# A nanobody against a phasin domain-containing protein

## The starting interface

The starting design is a nanobody that lies against the helices of a phasin domain-containing protein from Gammaproteobacteria. Residues are numbered sequentially along each chain. All structures here are modelled, so every effect on binding is a prediction rather than a measurement.

Target: MNQLNFDQFNQQIEKNLLTPTRDLTVMALDHFEKLAEVQFEAGKAYTDMGVQQLRALLNVRDQKGVQDYVESQQKLAQSVTDRLKGDAEKVVALNQEFTEKAQKAVQQNVTNATKAAQKATSSQKAS

Starting nanobody: EVQLVESGGGVVQPGGSLRLSCVASRIDVSRNSMAWYRQTPGNQRDWLATILKNGSTVYADSVKGRFTVSRDNAKNTVYLQMNSLRPEDTALYYCRDDDGGYWGQGTLVTVSS

In silico complex, binder last:
Amino acid sequence: MNQLNFDQFNQQIEKNLLTPTRDLTVMALDHFEKLAEVQFEAGKAYTDMGVQQLRALLNVRDQKGVQDYVESQQKLAQSVTDRLKGDAEKVVALNQEFTEKAQKAVQQNVTNATKAAQKATSSQKAS
Amino acid sequence: EVQLVESGGGVVQPGGSLRLSCVASRIDVSRNSMAWYRQTPGNQRDWLATILKNGSTVYADSVKGRFTVSRDNAKNTVYLQMNSLRPEDTALYYCRDDDGGYWGQGTLVTVSS
């Protein structure tokens, strides 16, 4: 009797408290990991662009080299603009995805708690 | 030079599915962030999906739940699985290497009844 009562109590705690809390925590960690990856990739890309441009500048030796460098700077400006737009779009999409998943998880937890309370009331009356 | 070749486009009815392929040359799809974009005439290219270097995926809200980006590192190929296609999905679809800024030539997808 005491062992069965502890088992039933533990199952309710796991189902209604521990599992939903773990699920929400995992969703938050997944979201943070994706955000961090986007930012690390961007940081490396900007560093590589900067180093490549400094190396290109050091190789300018004559007027044709100056013209080639100016052209590469125009291409670089477009590449930076495209990267900034793409990274911003990814961040917005990740935040929207997390918000949607979190809202759905909370609503499901409320629904499950309501059903558990209704079942407990019915079981108590029948016994 | 880096080349990205898209294929798999075609004509499909609304609600149908297509899988696009992007075969890469002179870059490694496993070491680069690869993305899909689409463009309608007279408009800028719209971002759809990205597979990041660690394999994580990010989707634009307009395609979330319907499109899936994946890659096959052995074939150096990126895929876009498009399900539940709608007429507004009609566009020229591009593969992009987000790190190098290289674009493919595009594959046309037409969704019409």

In CDR2, binder L52 rests on target E37, V38 and E41, and in CDR1, binder S33 hydrogen-bonds to the same E41. The framework's W47 covers target E89, K90 and A93. In CDR3, binder D98 and D99 form salt bridges with target K90 and R83, respectively. Each round mutates the best design so far, called the baseline.

## CDR2 and CDR3 against the helices

In round 1, the L52N and D98E variant, modelled with the target, is seemingly a far weaker binder. Asparagine makes a nonpolar contact polar, and glutamate lengthens a salt-bridging side chain. With no reliable pose, neither mutation can be singled out.

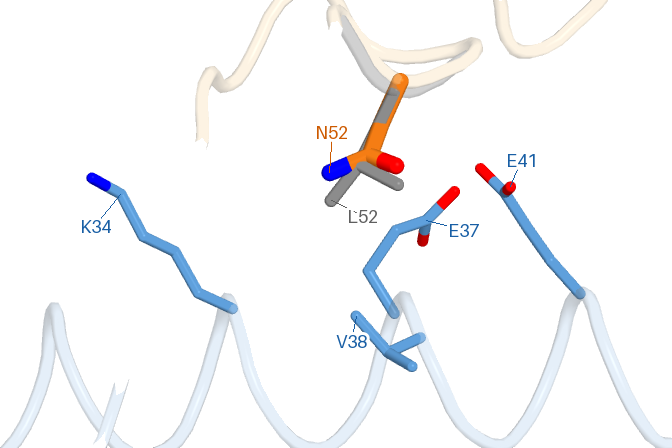
L52N laid onto the earlier pose near target K34, E37, V38 and E41, with the old side chain gray, the new one orange and target residues blue. These views use one predicted model apiece and draw its polar contacts as dashes; the text counts only contacts that most of the models share.

Engineered into the baseline in round 2, L52F and D99G are predicted to tighten binding, and both are kept. The pose shifts: binder F52 keeps target E37 and V38, leaves E41 and reaches K34 and L94, while binder R45 gains a salt bridge to target D82. G99 gives up the bridge to target R83 but removes an acid from beside target E41. Broader packing and reduced repulsion may both contribute.

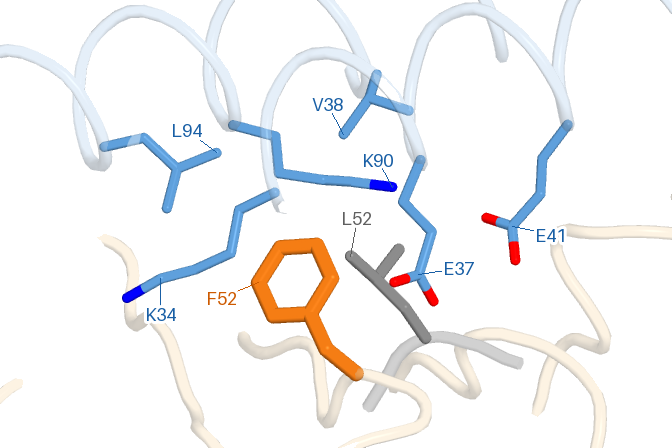
L52F among target K34, E37, V38, E41, K90 and L94.

As long as round 3's G99H is included, the binder is expected to underperform the baseline. Glycine only grazes target E41, K44 and A45, whereas histidine leans on K44. That contact may not repay the loss of a small, flexible residue in the loop.

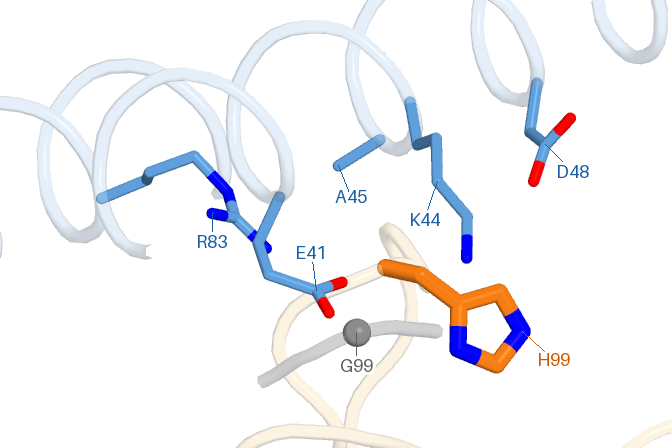
G99H near target E41, K44, A45 and R83.

The V58F variant of round 4 is seemingly a much weaker binder in the model. The ring retains valine's contacts with target A93 and L94 and adds E97, but the R45 bridge to target D82 is lost, as is binder T50's packing on target K90. The extra bulk in CDR2 may lever the surfaces apart.

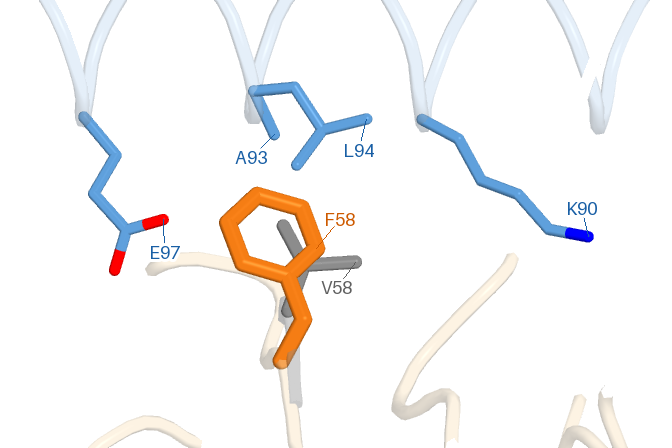
V58F beside target K90, A93, L94 and E97.

## The surface around target E37

Introduced in round 5, F52H is predicted to preserve binding, and F52 stays. Histidine loses target V38 and L94 but still rests on K34 and hydrogen-bonds to E37, which also gains a salt bridge from binder K53. Polar contacts apparently compensate for the lost nonpolar ones.

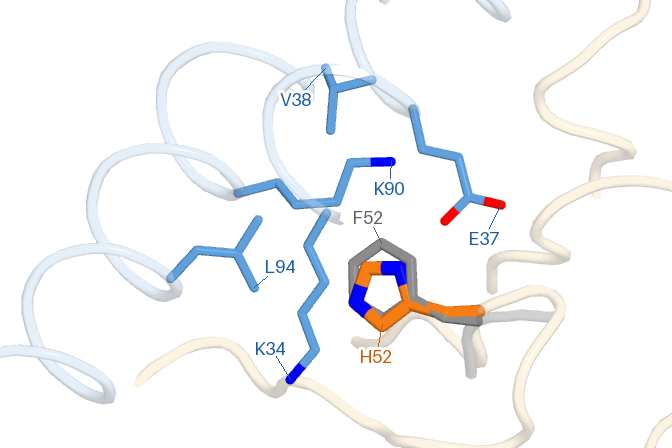
F52H among target K34, E37, V38 and L94.

With S33A and F52L together in round 6, the binder is expected to fall behind the baseline. Alanine lacks the hydroxyl that bonds to target E37 and E41, and leucine keeps target K34 and E37 but misses V38 and L94. Either loss could be responsible.

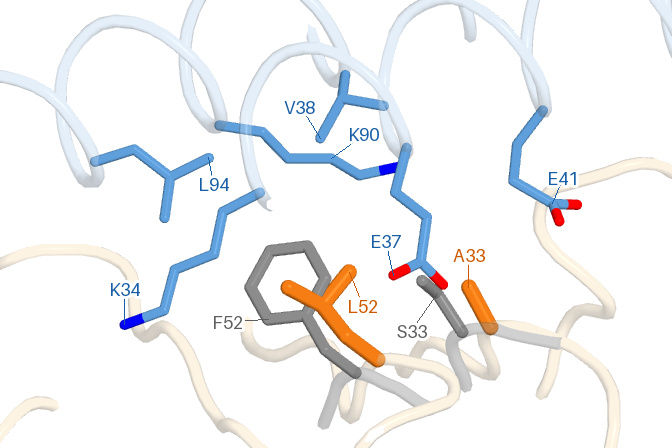
F52L and S33A near target K34, E37, V38, E41 and L94.

Round 7's F52W variant is modelled as a far weaker binder. Tryptophan touches the same target residues as phenylalanine, yet binder S33's backbone bond to target E41, the R45 bridge and the T50 packing all disappear. The double ring is probably too large to sit here without displacing its neighbors.

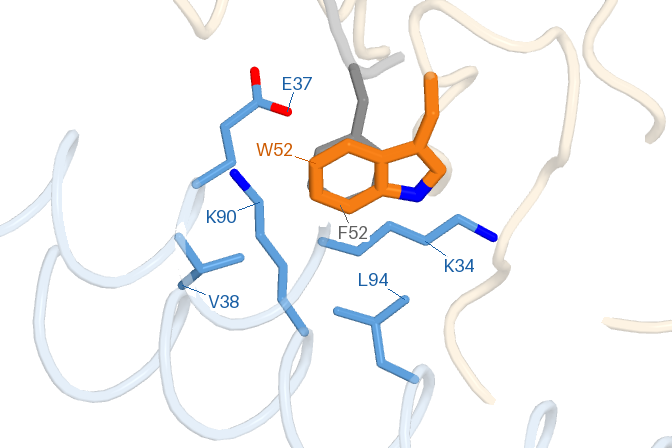
F52W among target K34, E37, V38 and L94.

## CDR1 and CDR3 around target E41

Built into the baseline in round 8, D98Y is predicted to loosen binding sharply. Aspartate bridges to target K90 and bonds through its backbone to target R83. Tyrosine yields no dependable pose, so crowding by the ring is only a conjecture.

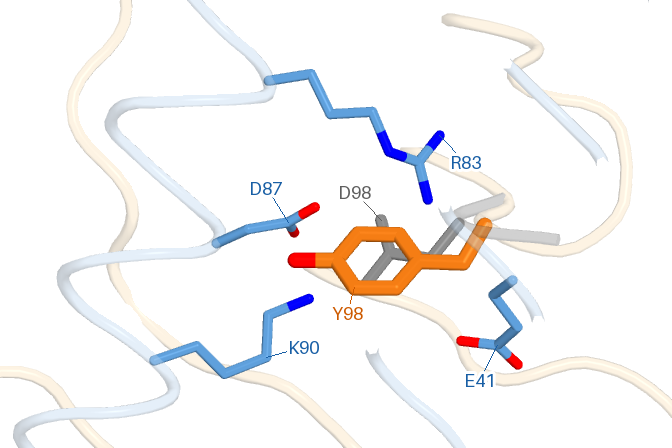
D98Y laid onto the earlier pose near target E41, R83, D87 and K90.

With round 9's S33Y in place, the binder is expected to trail the baseline. Tyrosine exchanges serine's hydrogen bonds for packing on target V38, E41 and K90, and the R45 bridge is lost despite new polar contacts elsewhere. A small hydrogen-bond donor seems better suited to this acidic patch.

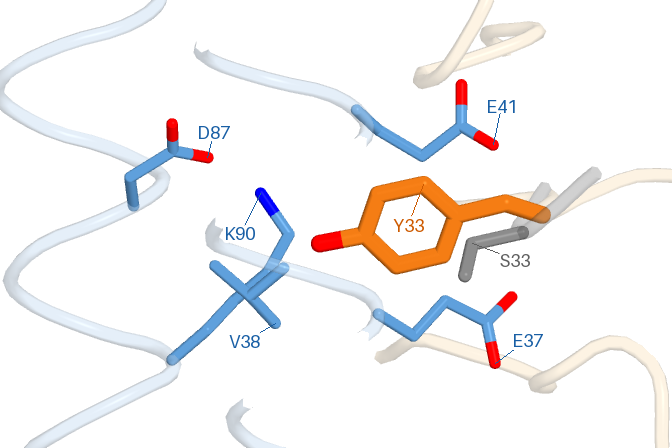
S33Y near target E37, V38, E41 and K90.

In round 10, the modelled G99S variant appears to be a weaker binder. Serine gains a hydrogen bond to target E41, but binder S33 loses its backbone bond to that residue and the R45 bridge breaks. In this loop, the new bond seems to come at the expense of existing ones.

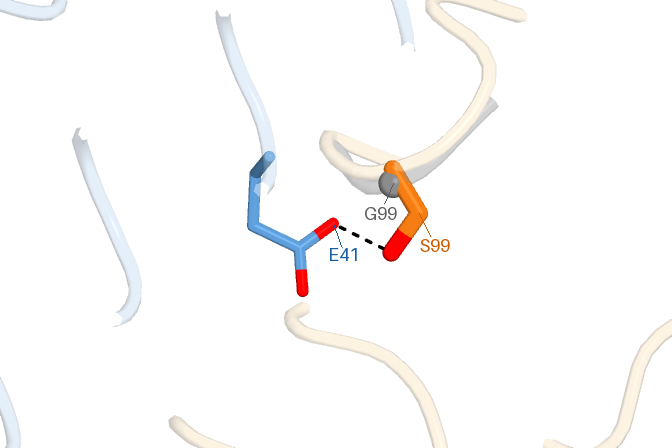
G99S beside target E41.

Engineered into the baseline in round 11, D98G is predicted to tighten binding and is carried forward. Glycine sacrifices the salt bridge to target K90 but keeps the backbone bond to target R83 and removes a negative charge near target E41. Binder G100 now bonds to R83 too, and binder R45 packs on target D82. Relief of repulsion and a freer backbone plausibly outweigh the lost bridge.

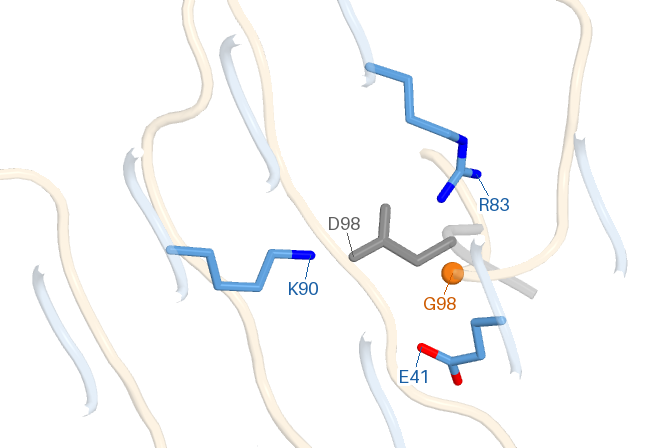
D98G near target E41, R83 and K90.

When G99S is included again in round 12, now beside G98, the binder is expected to track the baseline closely, and G99 stays. This time serine rests on target K44, and the other contacts hold. Its earlier cost thus appears to depend on the neighboring residue.

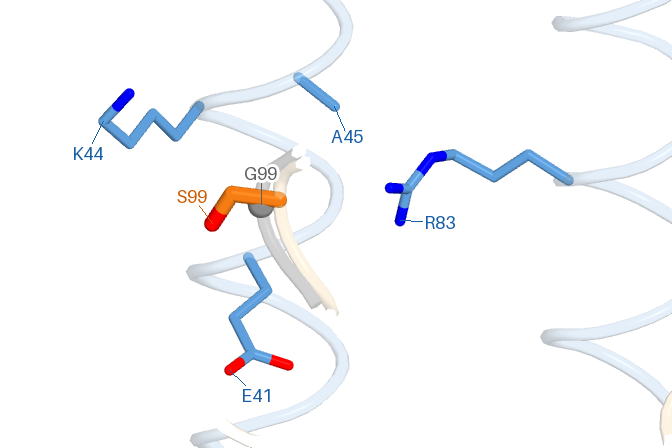
G99S near target E41, K44, A45 and R83.

## CDR3 around target R83

Round 13's R96F variant is seemingly a stronger binder in the model and becomes the baseline. Arginine hydrogen-bonds to target S79 but puts a positive charge near target R83. Phenylalanine instead packs on R83, probably replacing repulsion with the attraction between a ring and a cation. Binder Y37, Q44 and W103 gain contacts with target G86 or D82, although the backbone bonds from binder R45 and G100 are lost.

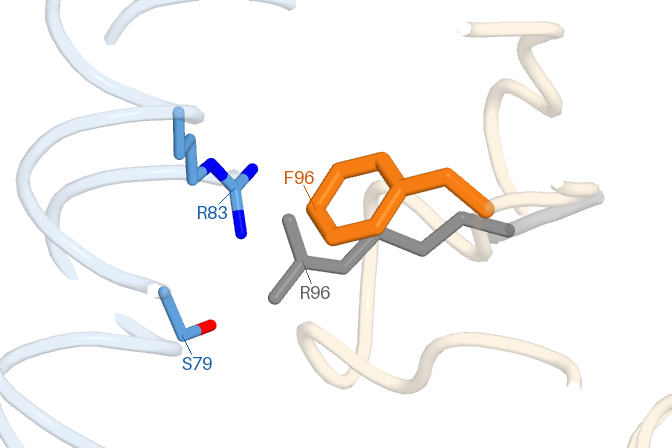
R96F beside target S79 and R83.

Introduced in round 14, F96Y is predicted to leave binding about unchanged, so F96 stays. Tyrosine keeps the packing on target R83 and adds a hydrogen bond to it, while binder Y37 leaves target G86. The shared ring appears to be what matters.

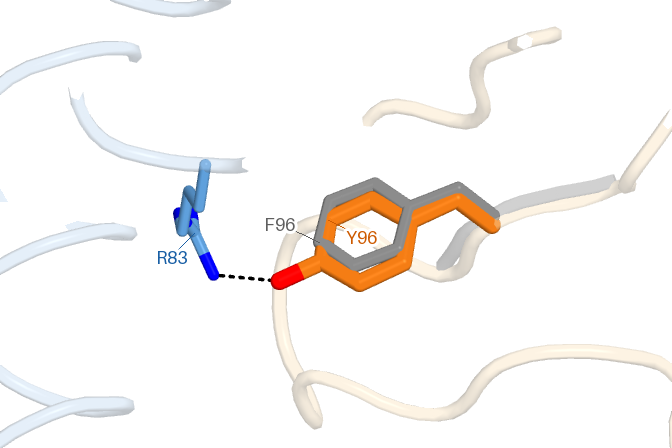
F96Y beside target R83.

With T57Q and G98S in round 15, the binder is expected to keep level with the baseline, and neither is retained. Binder position 57 only brushes target E97 with either side chain, and S98 preserves the backbone bond to target R83. Binder S33 regains its hydrogen bond to target E37 as T50 loses its own to target K90, perhaps an even trade.

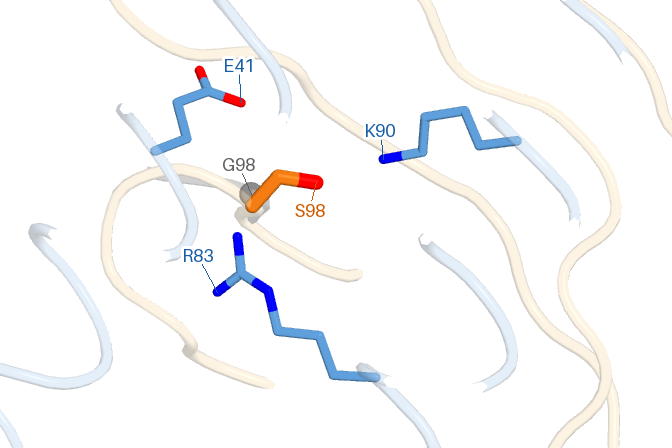
G98S near target E41, R83 and K90.

In round 16, the G98K variant is modelled as a far weaker binder. Lysine keeps the backbone bond to target R83 and bridges to target D87, but it brings a positive charge near target K90, which loses its hydrogen bond from binder T50. Repulsion and bulk probably outweigh the new bridge.

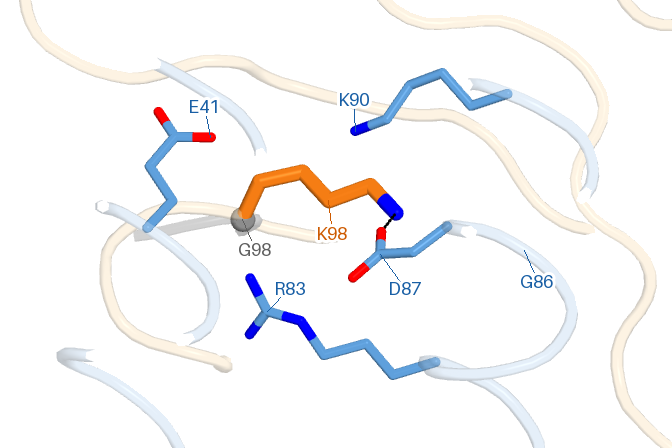
G98K among target E41, R83, G86, D87 and K90.

## The assembled interface

The best design is that of round 13, carrying L52F, R96F, D98G and D99G. Its interface is modelled with confidence, and it is predicted to bind far better than the starting nanobody.

Final nanobody: EVQLVESGGGVVQPGGSLRLSCVASRIDVSRNSMAWYRQTPGNQRDWLATIFKNGSTVYADSVKGRFTVSRDNAKNTVYLQMNSLRPEDTALYYCFDGGGGYWGQGTLVTVSS

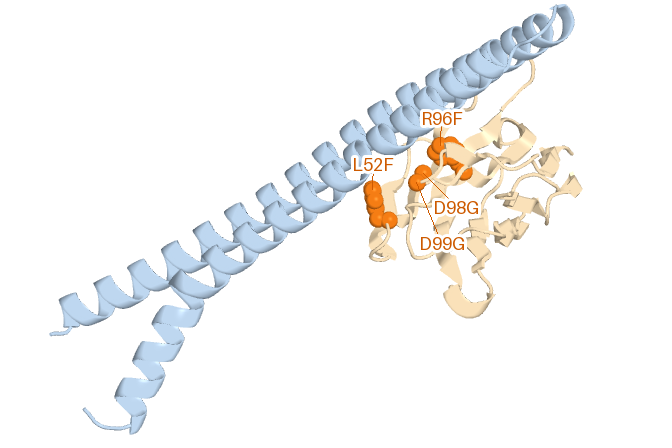
The final complex, with the target pale blue, the binder pale orange and side chains that differ from the start as orange spheres.

The predictions favor a single ring at binder position 52, either phenylalanine spanning target K34, E37, V38 and L94 or histidine bonding to E37. They favor phenylalanine or tyrosine at 96 against target R83, and small, uncharged residues at 98 and 99, where glycine is unsurpassed. Serine suits binder position 33 beside target E41, and compact valine suits 58 over target A93 and L94. Around these, binder W47 and T50 cover target K90, while Q44, R45 and W103 hold target D82 and binder D46 pairs with target K85.

The models argue against tryptophan at binder position 52 and against the larger side chains tried at 33, 58, 98 and 99. They also disfavor CDR3 charges close to like charges on the target, even when a salt bridge comes with them.